Q: The target is an ESAT-6-like protein, with this sequence: MDHGVLVVNFAALQQASADIQKALNNLESQLGQLERDAAPLVASWAGEAREAYEQRQTRWRSASQDLQAMLRDIKLAVDDSAADYLDTEKRNVNLFQ

The starting minibinder is: MAREELPPLLAFYERELQEISDQIAAALKSAARAARRARASPNIIETLERLIRRVKRKLRDLRKEFKVERRYLEEEEEEEEEE

Predicted starting complex, target first:
């Protein structure tokens, strides 16, 4: 097995995992910041309008949580693929000893 | 007033969410490509592709919610100005 090919494939899986984690952090951060930025703007609204907006924010937060869970599952599958790849390559090398 | 300030704030975060969606799409494309190059099992590949489709759909729906809310608030603002 070409070590250069092994390193490239494993590095690509590691990079994909890192990119997914960065996207997860970014999503969580931006929606949290929106909630913080909006809070003073809606604080002076009448009760019904304020409650309606807060219900929409709750739906956005729930959608974000669903997305984060799905992206976390994808990251785990990518990480598992990297681990399986490395273990398979190690066994193939050992078979010829 | 606070109500007239919220639509520009939502427009800003709508743009930020679009950029994050593009980042997520690129990362998912890289993950699927990397898994295929590493000869991940067909079950893992199919699981990844199914999850990717679900993520794309959820992101699209979330972006639509921001747009609908922003346009609703803009329409209320225009009606107040006419009165």
């Amino acid at each position: 097995m070409d070590h250069g090919v092994l390193v490239v494939n494993f590095a690509a899986l590691q990079q994909a995992s890192a990119d997914i984690q960065k996207a997860l952090n970014n999503l969580e951060s931006q929606l949290g910041q929106l909630e913080r930025d909006a809070a003073p703007l809606v604080a002076s609204w009448a009760g019904e309008a304020r409650e309606a907006y807060e219900q929409r924010q709750t739906r956005w937060r729930s959608a974000s949580q669903d997305l984060q869970a799905m992206l976390r599952d994808i990251k785990l599958a990518v990480d598992d693929s990297a681990a399986d790849y490395l273990d398979t390559e190690k066994r193939n090398v050992n078979l010829f000893q | 007033m606070a109500r007239e300030e919220l639509p520009p704030l939502l427009a800003f975060y709508e743009r930020e969410l679009q950029e994050i969606s593009d980042q997520i799409a690129a990362a998912l494309k890289s993950a699927a490509r990397a898994a295929r190059r590493a000869r991940a099992s067909p079950n893992i590949i199919e699981t990844l592709e199914r999850l990717i489709r679900r993520v794309k759909r959820k992101l699209r729906d979330l972006r639509k919610e921001f747009k609908v809310e922003r346009r609703y608030l803009e329409e209320e603002e225009e009606e107040e100005e006419e009165e």

A: Every structure and every change in binding described here is computed, not measured.

Q: With R3L/K58L, is the binder predicted to become less sticky toward the target?

A: Yes, less sticky. Binder position 3, in a loop, touches target W45 with either side chain. On the second helix, K58 lies along target D66, L67 and M70 and forms a salt bridge with D66, whereas leucine only grazes A63 and L67. Losing that charge pair is a likely cost, though the substitutions are not separated.

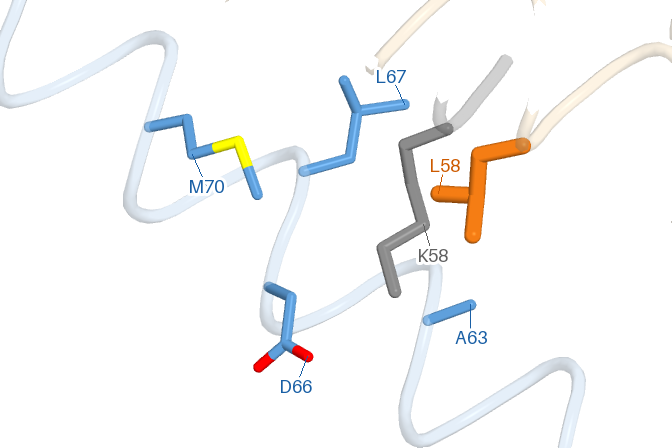
K58L beside target A63, D66, L67 and M70, with the old side chain gray, the new one orange and target residues blue. Dashes in these pictures mark polar contacts in a single prediction; the text goes by what most predictions agree on, which may be fewer bonds.

Q: Relative to the starting design, our template, is Y13N/K58R modelled as tighter or looser?

A: Looser. Arginine preserves the contacts of K58, salt bridge included. On the binder's first helix, Y13 covers target Q33 and L34 and hydrogen-bonds to D37, while the shorter asparagine makes no lasting contact. That suggests position 13 is the problem.

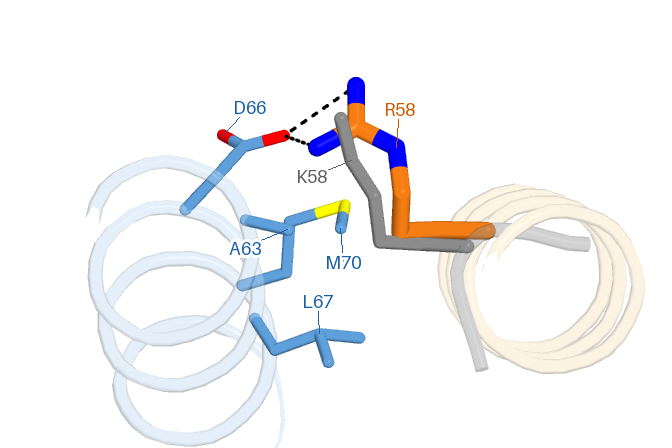
K58R beside target A63, D66, L67 and M70.

Q: Would you class predicted binding with L48M/L51I as increased, decreased or unchanged?

A: Essentially unchanged, so the template stays. Both second-helix residues keep their hold on target I74, with M48 also reaching A77 and I51 adding M70. This largely nonpolar patch seems to tolerate similar-sized hydrophobic side chains, but the added contacts bring no clear benefit.

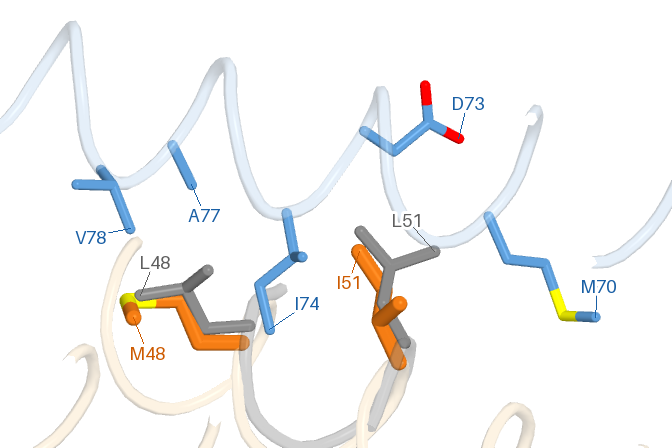
L48M and L51I beside target M70, D73, I74, A77 and V78.

Q: Does I20R/L48Y improve predicted binding?

A: No, it makes it far worse, and the binder cannot be placed reliably. In the template, I20 rests against target N26, L27 and Q30, and L48 against I74. A charge near L27 or a bulky phenol near I74 could each disrupt nonpolar packing.

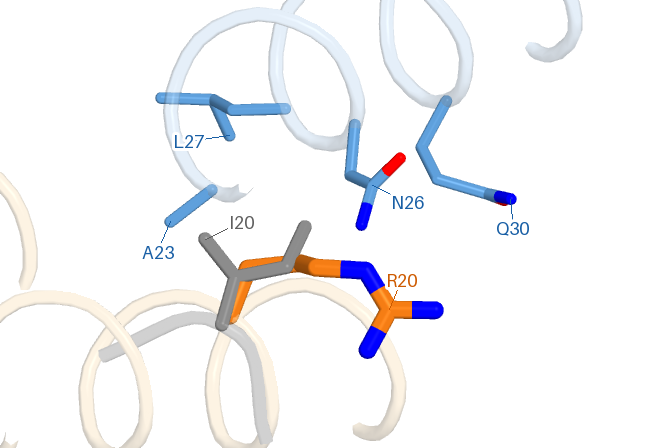
I20R beside target A23, N26, L27 and Q30.

Q: Is A38P/L62F expected to be less sticky?

A: Yes. Binder A38 touches target Y85, a contact lost with proline, which also tends to distort helices. F62 keeps leucine's contact with target W60 and adds L31, but binder F66 loses L31, so the larger ring may simply displace a neighbor.

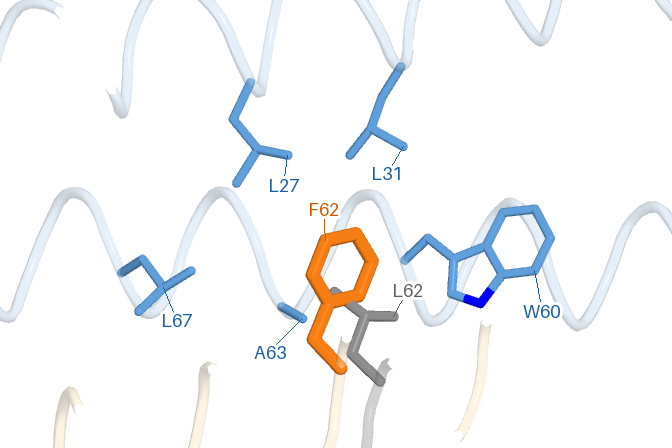
L62F beside target L27, L31, W60, A63 and L67.

Q: Is I24M/F66Y a tighter or a looser binder in the predictions?

A: Looser. Methionine touches target A23 and L71, just as I24 does. Tyrosine at binder position 66 keeps L34 and W60 but loses L31. Its hydroxyl may suit this hydrophobic patch poorly, although methionine's extra flexibility could contribute too.

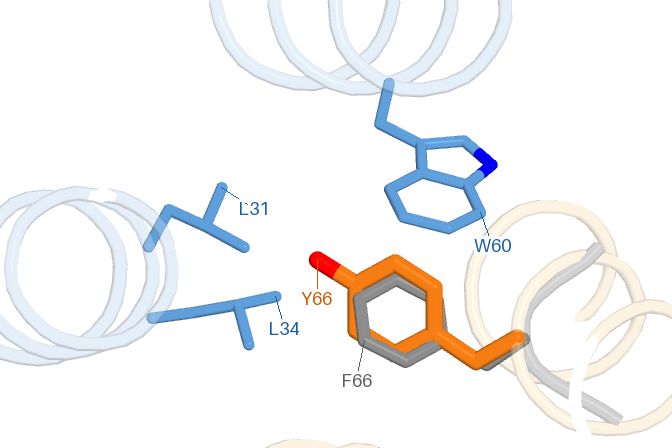
F66Y beside target L31, L34 and W60.

Q: How would you classify the computed effect of Y13H/L62H on binding?

A: Decreased. H13 retains tyrosine's partners and adds a hydrogen bond to target Q30, and H62 still meets W60. However, binder L10 and E69 lose W60, and F66 loses L31. The added hydrogen bond apparently cannot make up for poorer packing around the tryptophan.

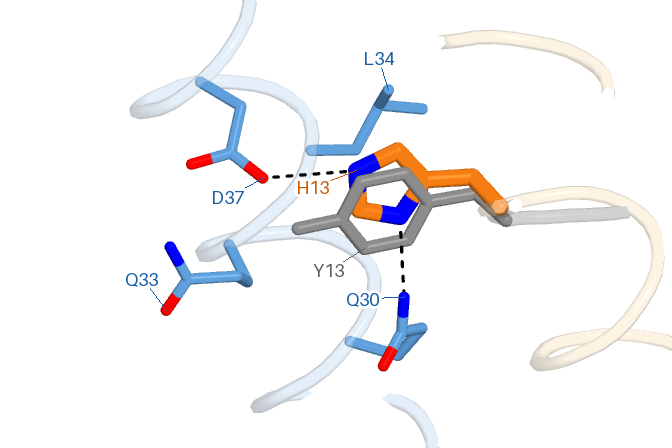
Y13H beside target Q30, Q33, L34 and D37.

Q: Does L28D/R54A improve binding in the model?

A: No, it is far worse, with no trustworthy bound arrangement. In the template, binder L28 meets target I74 and R54 lies against M70. Aspartate would put a charge on a hydrophobic surface, and alanine would remove most of the side chain covering M70. Either could matter.

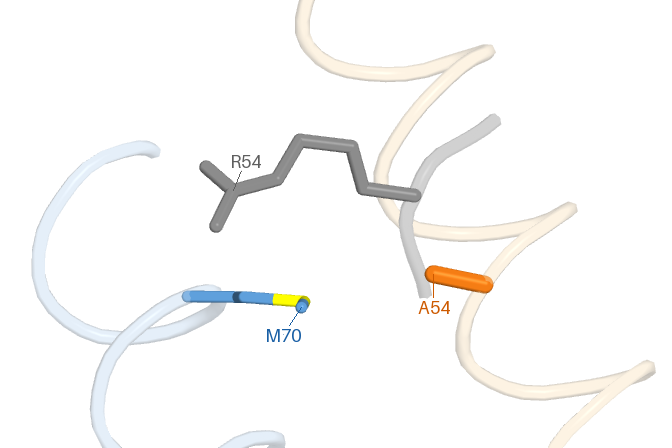
R54A beside target M70.

Q: With R3F/I20L, does predicted stickiness fall?

A: No, the binder becomes stickier, and this variant becomes the template. F3 gives up arginine's contact with target W45 and only brushes L41, while binder L73 now meets W45. L20 keeps target N26 and L27 but drops Q30. These contacts do not clearly explain the gain, though leucine generally favors helices more than isoleucine does.

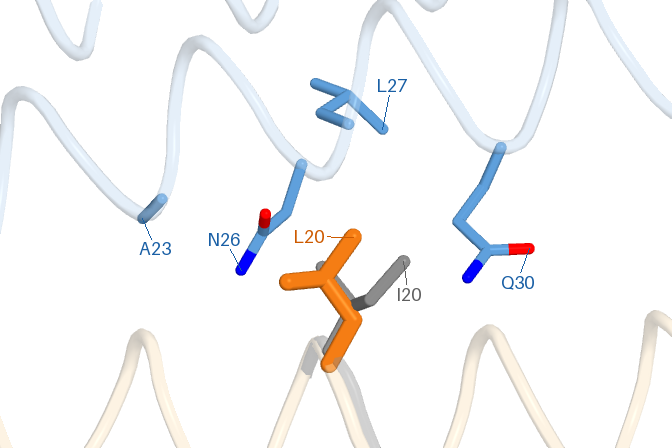
I20L beside target A23, N26, L27 and Q30.

Q: Against that template, is A34N/L48F predicted to be tighter or looser?

A: Looser. Binder A34 sits snugly against target A12 and L13, whereas asparagine only skims N9 and A12. F48 extends leucine's contacts with I74 and A77 to L13 and V78, yet binder I24 loses L71 and A38 loses Y85. Extra bulk at this end may push the helices off their neighboring contacts.

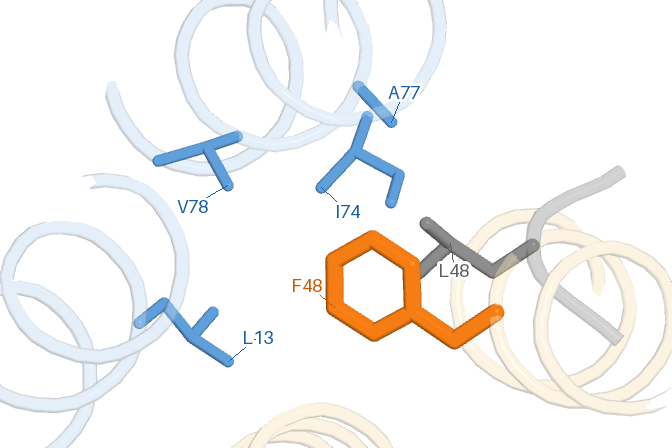
L48F beside target L13, I74, A77 and V78.

Q: Is modelled binding increased, decreased or unchanged with L28I/R37E?

A: Increased, and both substitutions join the template. The contacts offer little explanation. Binder L28 touches target I20, L71 and I74, while isoleucine only grazes the latter two. Position 37 keeps its backbone hydrogen bond to target N9 despite the charge reversal. Nearby, binder Q23 gains target A23 as I24 loses it, and A27 gains target I20, hinting at a subtle resettling.

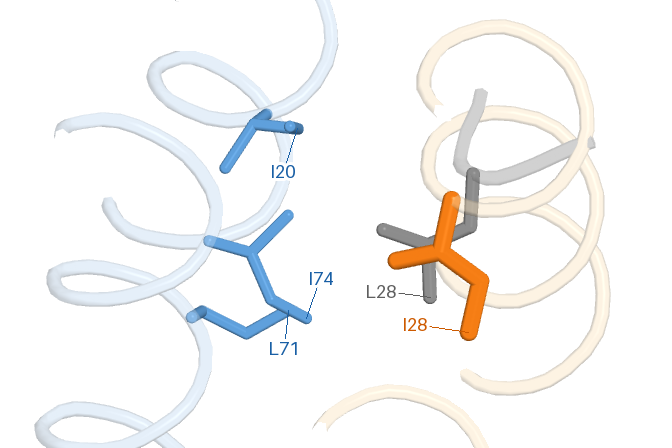
L28I beside target I20, L71 and I74.

Q: Does A2T/E69M improve predicted binding?

A: No, it is far worse, and the binder shifts on the target. T2 brushes target L41, where alanine has no stable contact. M69 keeps R56 and W60 and adds Y53, but cannot form glutamate's salt bridge with R56. Binder L9 also loses target D37, A38 and L41. The charge pair may help hold this end in register.

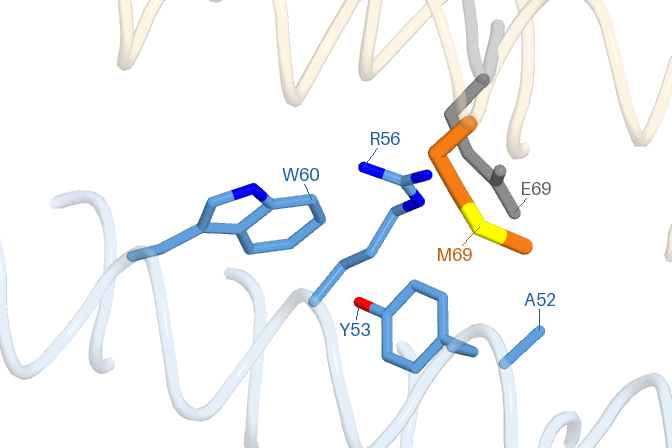
E69M beside target A52, Y53, R56 and W60.

Q: Is the binder expected to be less sticky with R54L/L59I?

A: Yes, much less. Binder position 54 still touches target M70, and 59 still touches L67, so the local contacts do not explain the drop. Across the interface, binder Y13 loses its packing with D37, and Q23 its hydrogen bond to N26. The substitutions may alter how the two binder helices sit together.

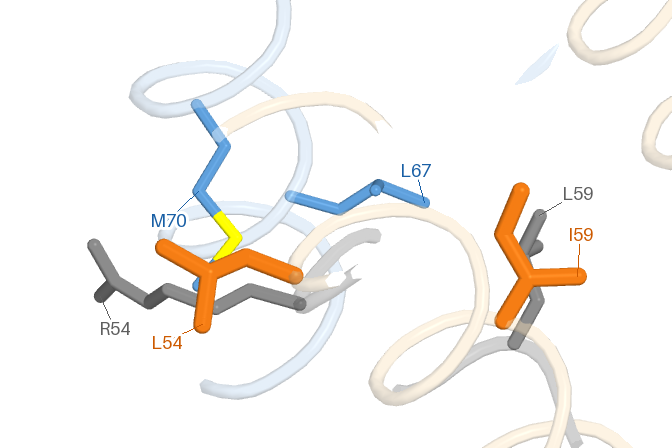
R54L and L59I beside target L67 and M70.

Q: Is A38L/Y72F computed to be tighter or looser?

A: Much looser. Binder position 72 has no persistent target contact with either ring. A38 fits against target L13 and Y85, and leucine additionally reaches target L6, N9 and F10. Meanwhile, binder L9 loses L41 and Y13 loses packing with D37. A larger side chain here may lever the first helix out of position.

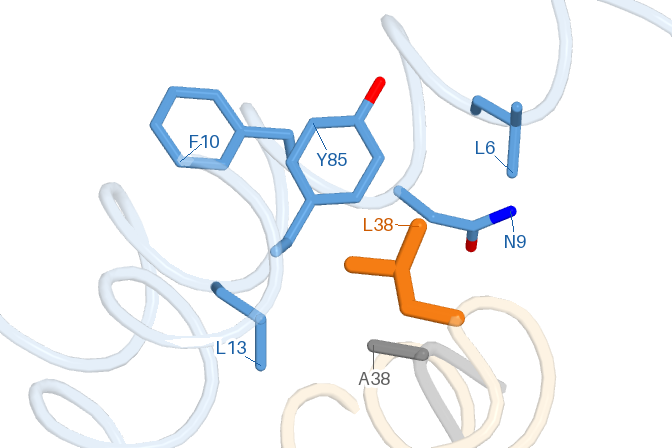
A38L beside target L6, N9, F10, L13 and Y85.

Q: Classify the predicted effect of E65N/Y72F on binding.

A: Decreased. Binder E65 lies against target W60 and hydrogen-bonds to it, and the shorter asparagine does neither. F72 again makes no lasting contact, so the loss at W60 is the more visible cause, although Y72F is never tried alone.

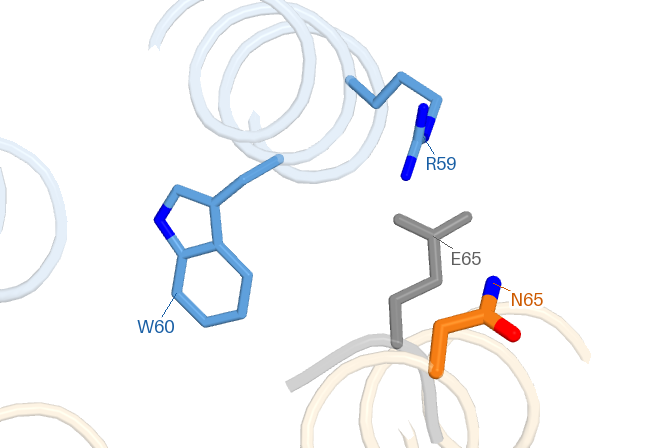
E65N beside target R59 and W60.

Q: Does A27F/K58D improve modelled binding?

A: No, it is far worse, and no dependable complex emerges. Binder A27 sits close against target D19 and I20, probably leaving little room for a ring. K58D replaces the salt-bridge partner of target D66 with a like charge, inviting repulsion.

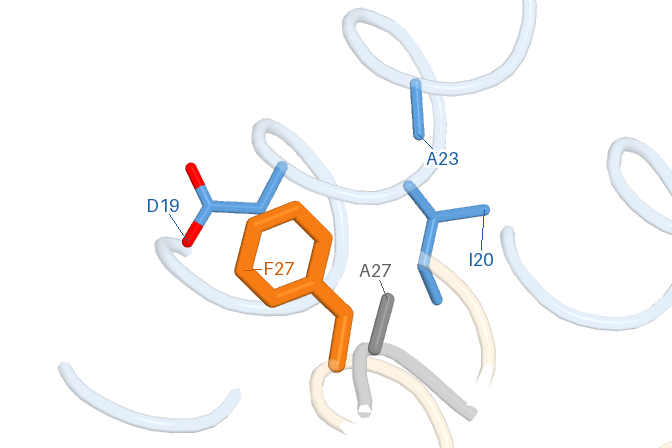
A27F beside target D19, I20 and A23.

Q: Does L9F/L62I make the binder less sticky in the predictions?

A: Yes, by a wide margin. Binder L9 nestles among target L34, D37, A38 and L41, while phenylalanine trades L34 and D37 for Y53. I62 keeps W60 and adds A63. Binder L6 loses Y53 and L10 loses W60, suggesting that the new shapes crowd out existing contacts.

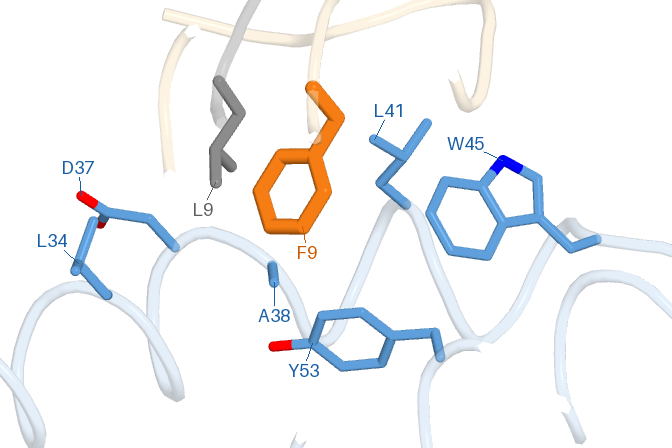
L9F beside target L34, D37, A38, L41, W45 and Y53.

Q: Is Y13R/F66L predicted to bind more tightly or more loosely?

A: Far more loosely. Arginine keeps only target L34 of tyrosine's partners, and makes no salt bridge to D37 despite its charge. L66 loses phenylalanine's contacts with L34 and W60. Binder E65 also loses its hydrogen bond to W60, and E69 its packing there. Removing both rings probably leaves this region underfilled.

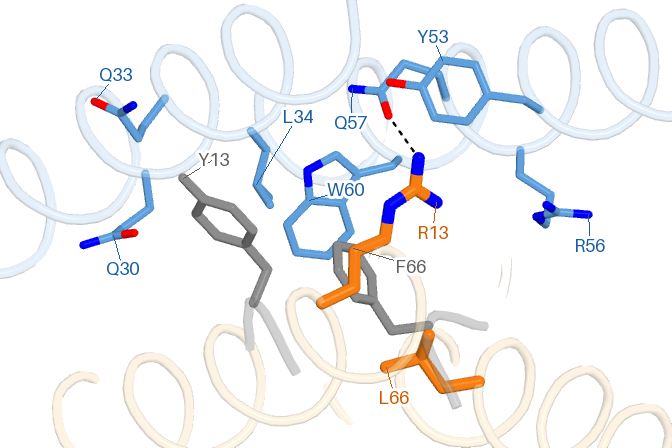
Y13R and F66L beside target Q30, Q33, L34, Y53, R56, Q57 and W60.

Q: Which design is best overall?

A: The template carrying R3F/I20L/L28I/R37E, which is predicted to bind far better than the start, with a confidently modelled interface. The substitutions arrive in pairs, so none earns individual credit.

Its sequence is: MAFEELPPLLAFYERELQELSDQIAAAIKSAARAAREARASPNIIETLERLIRRVKRKLRDLRKEFKVERRYLEEEEEEEEEE

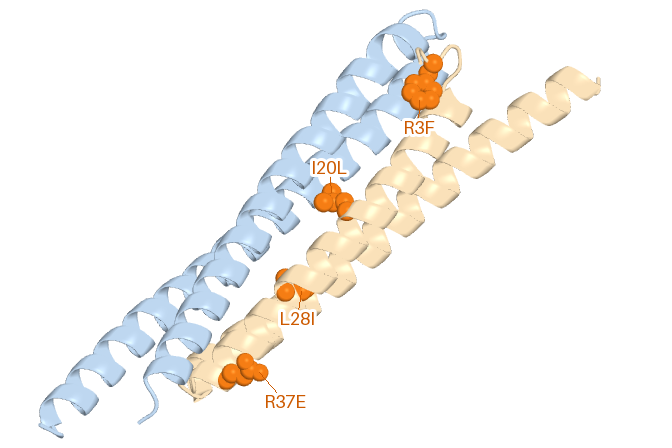
The final complex, with the target pale blue, the binder pale orange and side chains that differ from the start as orange spheres.

Q: What does this target want from a binder?

A: The predictions favor two helices laying closely fitted hydrophobic side chains along the target. Binder L6 and L9 cover the region of target L34, L41, W45 and Y53, while L10, L62 and F66 surround W60. Binder L20, I24, L48, L51, V55 and L59 line the surface formed by target L27, L67, M70, L71 and I74, with R54 also covering M70. Positions 48 and 51 tolerate similar aliphatic residues.

The favored polar partners are Y13 for target D37, Q23 for N26, a positive charge at 58 for D66, E65 for W60 and E69 for R56. Small alanines appear to suit binder positions 27, 34 and 38.

Since the evidence comes from paired substitutions, the cautions are inferences: avoid enlarging those alanines, putting charges against hydrophobic patches, breaking the salt bridges or replacing Y13 and F66. Extra contacts from a bulkier side chain often come with losses elsewhere, and the predictions favor preserving the fit along the whole interface.